A tryptophan, with its broad aromatic ring, is the most distinctive residue of this site on an S24 family peptidase from Erwiniaceae, whose sequence here may cover just one domain. The binder is a 63-residue miniprotein. Every structure and outcome described below is computed, and none is measured.

Target sequence: MGFPSPAQDYIEKSISLDELCISKPHATYFMKAGRNAPTVAIVEGALLVVDSSMTPSDGAVVCAIEEGELVLRRYVKRPVHGLAELEPPCRFTAITSEEEKRNEDQTVWGVVNWWLTPASASDLICVRV

Starting binder sequence: QKIIKLKEFEIDDDDYIAKEALEISSGGDIGYIFFYYPKKDVSKKEFKESKKKMKKLKKKLLQ

Predicted complex (target, then binder):
């Protein structure tokens, strides 16, 4: 009669970083930060977990496409809808309703849910991914 | 711009593994993009949609 309890089975499964960080695997993309963004504690080389199916909330860090480049921005809903640079001077670019409707996909590619910073200093000296 | 691309493959036991890497040169916020599919919870339809979305992204970045 000495079967393990359900709690014991749960403990043996333990923490999975995939389950923690990836809610929709088919919409999740992994990226590496190409430079520091210290205001949000992103260092160059950090692993970004990006969900392209999420609707960003006000203040979310997002990955957007601007003029053929993939960029990190702060998503802003109020007082004006748009994207701000993460770092000073935090330049702002408005998103019009027409851009959202008319296929001007300079809007959000995905929401950055997680960024994972390696603890080793050698990784911060540009160890190649 | 350098692109590192691992060949896409499908495992007989219903696991989907596709590994793709796009290195983006010079100084931007994003220096590297890679694709990794977990072994669970992704249907063939979802896998195809994800590939299409990645293909569209590559096209926008390489224009």
């Amino acid at each position: 009669m000495g079967f393990p309890s359900p709690a014991q089975d749960y403990i043996e499964k333990s923490i999975s970083l995939d389950e923690l960080c990836i809610s929709k695997p088919h919409a999740t993309y992994f990226m590496k930060a190409g430079r520091n963004a210290p205001t949000v504690a992103i260092v160059e080389g950090a692993l970004l977990v990006v969900d392209s199916s999420m609707t960003p909330s006000d203040g979310a860090v997002v990955c957007a496409i601007e003029e053929g480049e993939l960029v990190l921005r702060r998503y802003v809903k109020r007082p004006v809808h748009g994207l701000a640079e993460l770092e000073p001077p935090c330049r702002f670019t408005a998103i019009t309703s027409e851009e959202e409707k008319r296929n001007e996909d300079q809007t959000v590619w995905g929401v950055v849910n997680w960024w994972l910073t390696p603890a080793s200093a050698s990784d911060l000296i540009c160890v190649r991914v | 711009q350098k692109i590192i691309k691992l060949k896409e493959f499908e495992i007989d036991d219903d696991d989907y593994i596709a590994k793709e890497a796009l290195e983006i040169s010079s100084g931007g916020d994003i220096g590297y993009i890679f694709f990794y599919y977990p072994k669970k919870d992704v249907s063939k339809k979802e896998f195809k949609e994800s590939k299409k979305k990645m293909k569209k992204l590559k096209k926008k970045l390489l224009q």

In the starting model, the binder's third strand pairs its backbone with target F30 and K32. The preceding loop reaches target R35, R73 and L72, and the binder's helix lies across target H26, Y29, W109 and I65. Each step alters the working design, the best binder up to that point.

Step 1. With D29W in place, predicted binding stays level, and the swap is not kept. Binder D29 forms salt bridges with target R35 and R73. Tryptophan gives these up but preserves the backbone hydrogen bond to target G34 and rests against target R35, A37, V71, L72 and L86. The broader packing plausibly offsets the lost charge pairing.

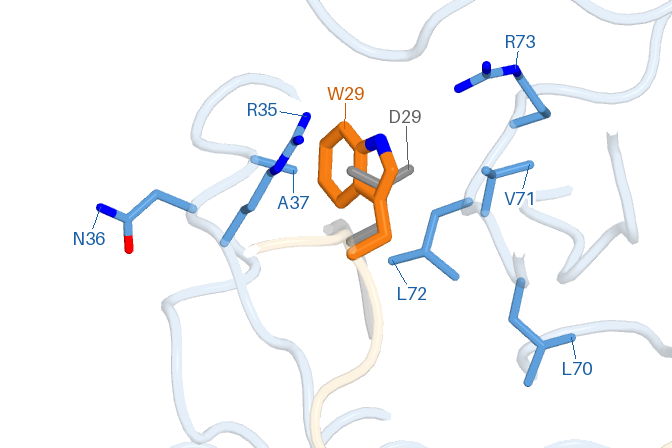
D29W is shown near target R35, L72 and R73, with the old side chain gray, the new one orange and target residues blue. Here and below, any dashes link polar atoms that lie close in one sampled model; the text counts only contacts that most of the models share.

Step 2. Versus the working design, the Y36T variant is probably the stronger binder, and it takes over. Binder Y36 lies against target F30, whereas threonine only grazes target T28, Y29 and F30. The contacts do not explain the gain, though threonine's general preference for strands may contribute.

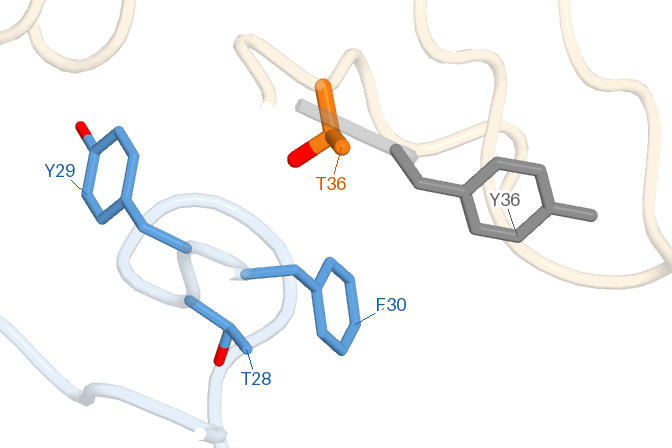
Y36T is shown with target T28, Y29 and F30.

Step 3. As a result of I30A, predicted affinity decreases sharply, so isoleucine stays. Binder I30 nestles among target M31, L70 and L72. Alanine keeps only the M31 side-chain contact, and the binder shifts, making new backbone bonds to target L70. A methyl group seems too small to fill this hydrophobic patch.

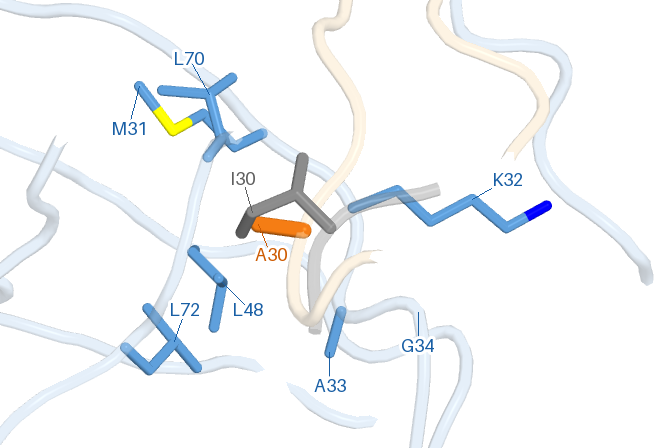
I30A is shown with target M31, L70 and L72.

Step 4. Grafting Y32Q and L61A onto the working design loosens its modelled grip, and both are dropped. Glutamine retains the tyrosine's backbone bond and packing with target K32, while alanine loses the leucine's contacts with target E69 and L70. The helix end may be less well anchored, but neither swap is tested alone.

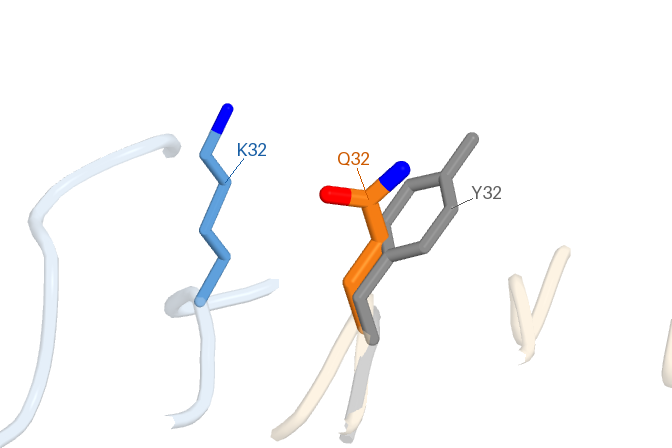
Y32Q is shown beside target K32.

Step 5. If K53L is made, binding is likely to be much poorer, so lysine remains. Binder K53 touches target S52 and W109, and leucine reaches only W109. Binder S50 also loses its hydrogen bond to target Y29. Lysine's long, flexible chain and polar tip may suit a position between a ring and a serine better.

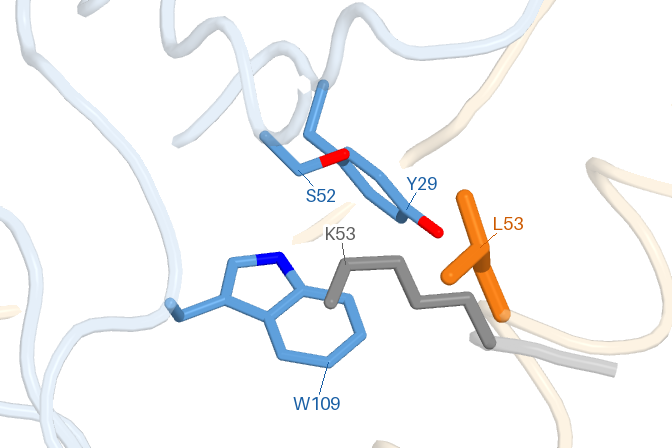
K53L is shown with target Y29, S52 and W109.

Step 6. Benchmarked against the working design, the Y16V and L61Q variant ranks far lower for predicted binding and is discarded. Binder Y16 ordinarily contacts target I22, P25 and F30 and hydrogen-bonds to the P25 backbone, while binder L61 covers target E69 and L70. The variant has no reliable placement, so its new contacts cannot be read.

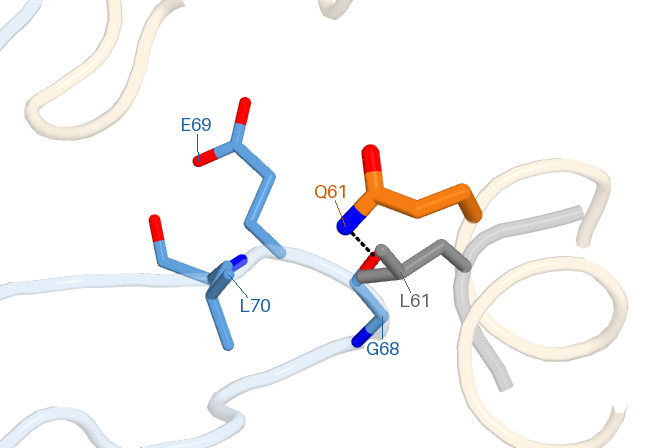
L61Q is shown with target G68, E69 and L70.

Step 7. With I11Q and K40A in place, predicted binding falls, and neither is kept. Binder I11 loses its contact with target V127, binder K40 its faint touch on target P25, and binder P38 also leaves P25. These small peripheral losses do not identify a cause.

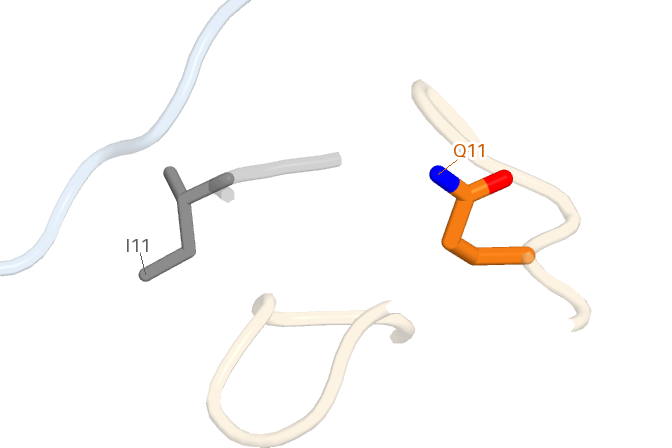
I11Q is shown with the old binder laid onto the new pose and no target residue near enough to draw.

Step 8. Versus the working design, the F34S and E46I variant is probably a far weaker binder, and it is set aside. Binder F34 pairs with the backbone of target F30 and lies over target F30, M31 and K32, while binder E46 meets target H26. No dependable pose emerges, and either swap could be responsible.

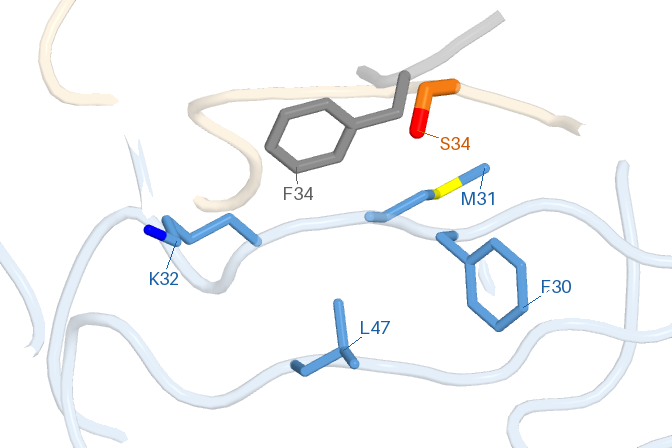
F34S is shown with target F30, M31 and K32.

Step 9. As a result of I11M, predicted affinity holds, and the working design is unchanged. Methionine, like glutamine earlier, loses the contact with target V127, so that contact appears dispensable. The decline in step 7 may instead reflect glutamine's polarity or K40A.

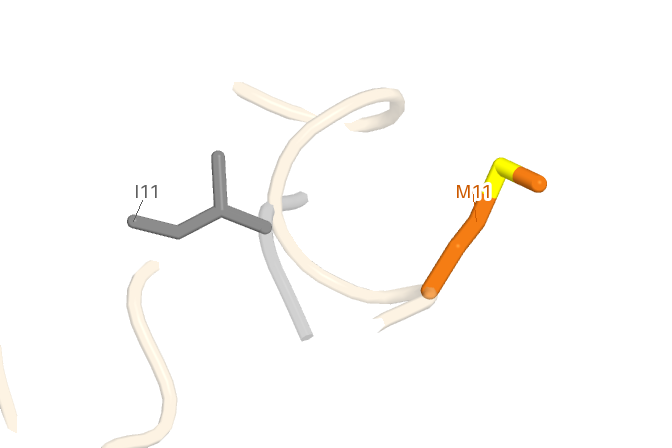
I11M is shown with the old binder superposed on the new pose and no target residue close enough to appear.

Step 10. Grafting Y16H and I30V onto the working design greatly loosens its modelled grip, and both are rejected. Valine still reaches target M31, L70 and L72, but histidine loses the tyrosine's lasting contacts with target I22, P25 and F30. This hints that binder Y16 matters, although the smaller valine may also fill its patch less well.

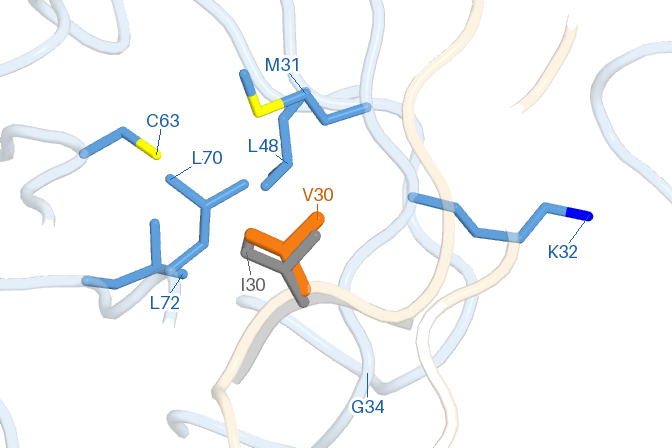
I30V is shown with target M31, L70 and L72.

Step 11. If K56P and K60M are made, binding is likely to be comparable, and they are not adopted. Neither lysine nor proline at binder position 56 holds a lasting target contact. Methionine extends the reach of binder position 60 from target I65 to G68 and E69, while binder P38 and V42 lose contacts with target P25 and H26. Gains and losses may cancel.

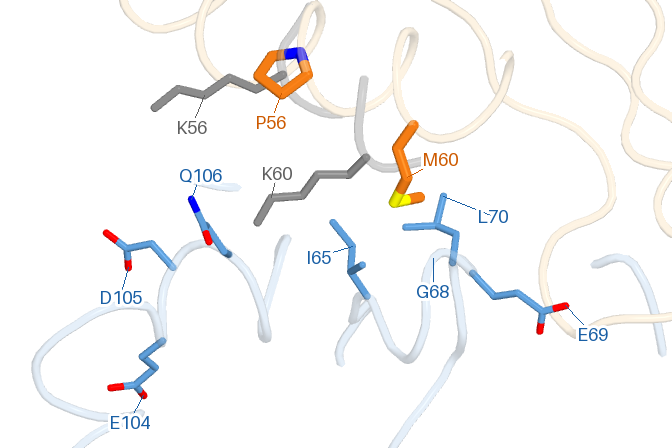
K60M and K56P are shown with target I65, G68, E69 and Q106.

Step 12. Benchmarked against the working design, the G31I and F34E variant ranks higher for predicted binding and replaces it. Isoleucine keeps the glycine's backbone bond to target K32 and adds packing against target K32 and G34. Glutamate keeps the backbone bond to target F30 but sheds the phenylalanine's packing, while binder F35 settles against target H26, T28 and Y29. A branched residue may steady the strand better than glycine, but the two swaps share the credit.

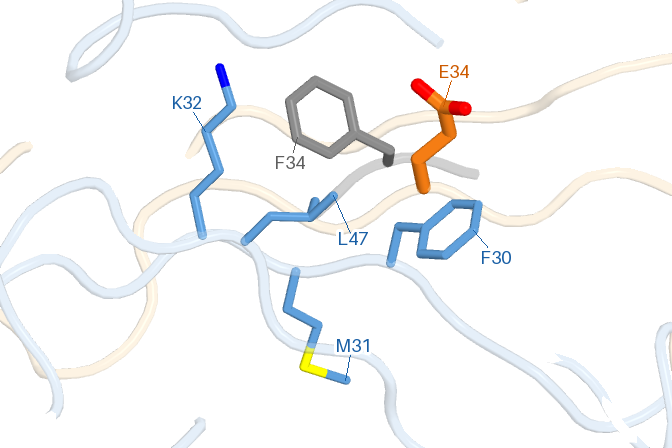
F34E is shown with target F30, M31 and K32.

Step 13. With G27Y and Y32K in place, predicted binding falls steeply, and both are abandoned. Binder G27 hydrogen-bonds through its backbone to target R35, which tyrosine merely brushes. At binder position 32, lysine keeps the backbone pairing with target K32 but loses the ring's packing. Lost loop flexibility and neighboring positive charges are both possible causes.

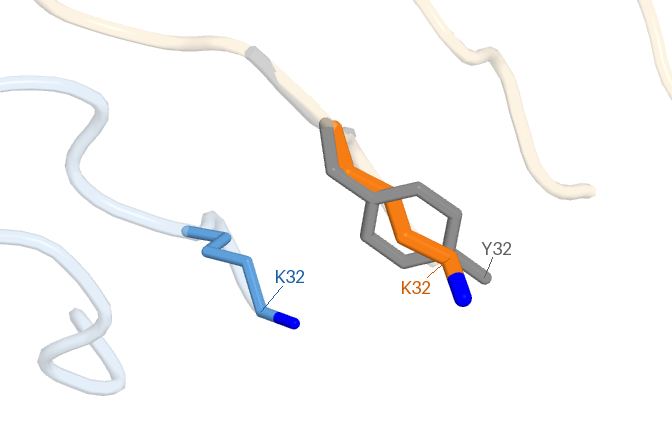
Y32K is shown beside target K32.

Step 14. Versus the working design, the D29R and I31N variant is probably the weaker binder and is not retained. Arginine trades the salt bridges to target R35 and R73 for one to target E69, and puts positive charge close to R35. Asparagine keeps the backbone bond to target K32 but loses the isoleucine's packing. Either repulsion or reduced burial could explain the decline.

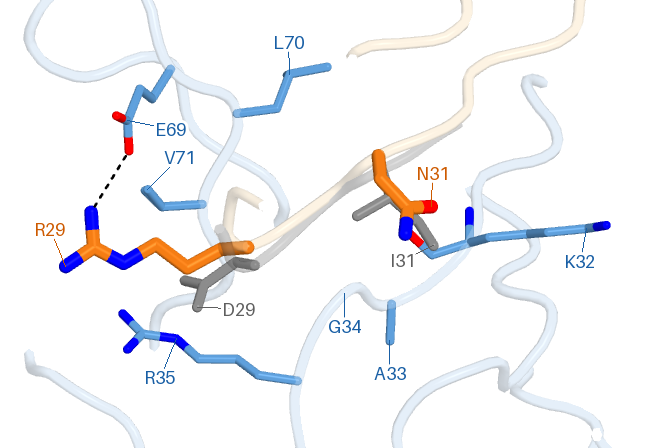
D29R and I31N are shown with target K32, G34, R35 and E69.

Step 15. As a result of D29N and E46G, predicted affinity decreases markedly, so neither is carried forward. Asparagine keeps hydrogen bonds to the backbone of target G34 and L72, but loses both salt bridges without tryptophan's compensating surface. Target H26 loses contact with binder positions 38, 42 and 46, and glycine may also weaken the helix. The two effects cannot be separated.

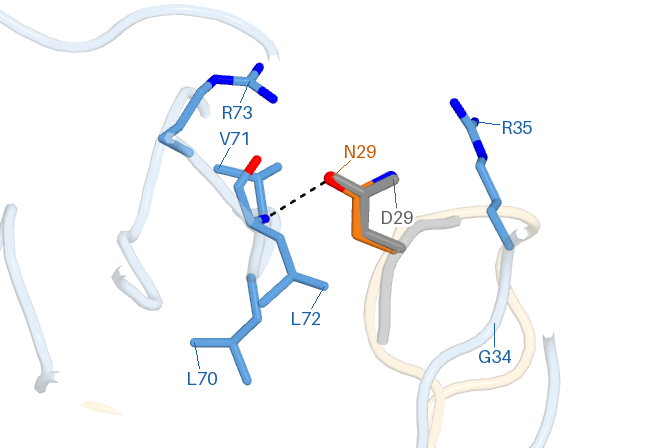
D29N is shown with target G34, R35, L72 and R73.

Step 16. Grafting A21T and K56Y onto the working design improves its modelled grip, and both are carried forward. Binder position 21 has no lasting target contact before or after. Binder K56 only skims target Q106, whereas tyrosine lies against target I65 and Q106 and hydrogen-bonds to the Q106 backbone. A ring with a polar tip suits this mixed surface, though A21T may help indirectly.

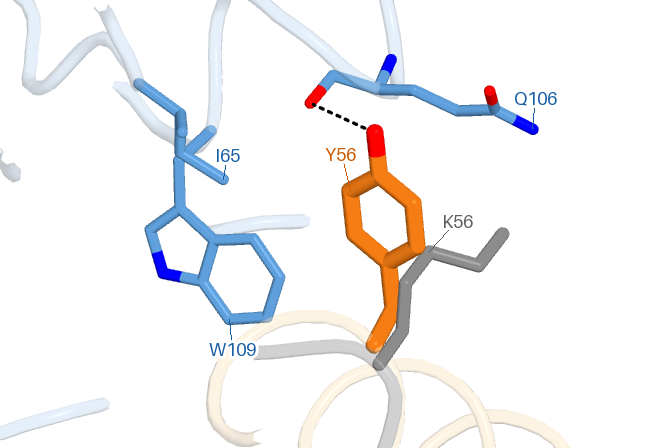
K56Y is shown with target I65, Q106 and W109.

Step 17. If F35N is made, binding is likely to be far poorer, so phenylalanine stays. Binder F35 spans target H26, T28 and Y29, and asparagine keeps only Y29. Binder P38 also leaves target H26. The small polar side chain probably cannot replace the ring's broad cover.

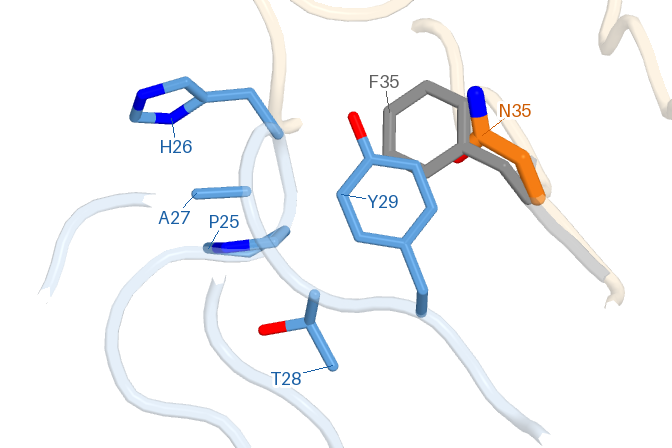
F35N is shown with target H26, T28 and Y29.

Step 18. Benchmarked against the working design, the I4V and I33V variant ranks about equally for predicted binding and is not adopted. Binder position 4 makes no lasting target contact with either residue. At binder position 33, valine keeps target M31 but loses L70, a trimming that appears to be tolerated.

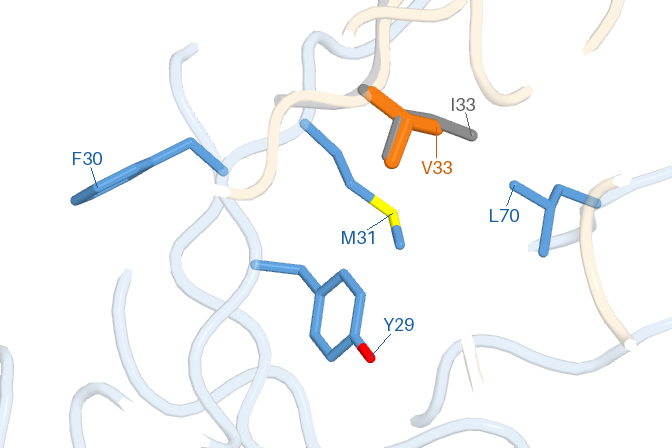
I33V is shown with target M31 and L70.

The best design overall comes from step 16 and carries A21T, G31I, F34E, Y36T and K56Y. Its interface is modelled with confidence, and it is predicted to bind far better than the start.

Final binder sequence: QKIIKLKEFEIDDDDYIAKETLEISSGGDIIYIEFTYPKKDVSKKEFKESKKKMKYLKKKLLQ

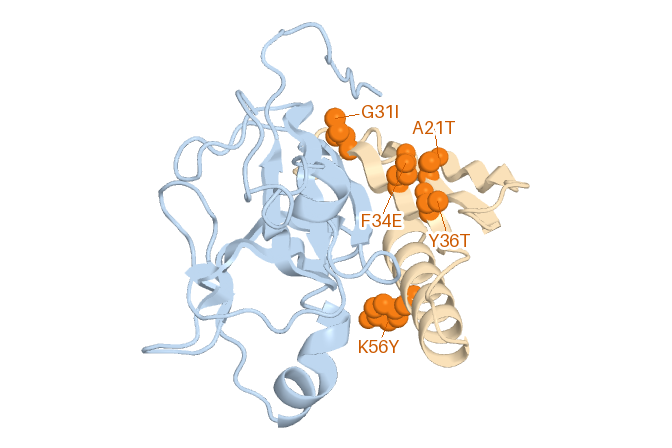
The final complex is shown with the target pale blue, the binder pale orange and the side chains that differ from the start as orange spheres.

The predictions favor a binder strand whose backbone pairs with target F30 and K32, flanked by well-fitted side chains. The clearest preferences are for binder I30 among target M31, L70 and L72, binder F35 across target H26, T28 and Y29, and binder K53 beside target W109. Binder position 36 does better with threonine than tyrosine, and position 29 accepts either aspartate's charge pairing with target R35 and R73 or tryptophan's packing. Paired swaps give more tentative support to isoleucine at binder position 31, glutamate at 34 and tyrosine at 56, and to keeping binder Y16, G27, Y32, E46 and L61. Binder positions 11 and 33 tolerate modest hydrophobic changes. The models argue against alanine at binder position 30, asparagine at 35 and leucine at 53 and, less certainly, against positive charge next to target R35 or K32.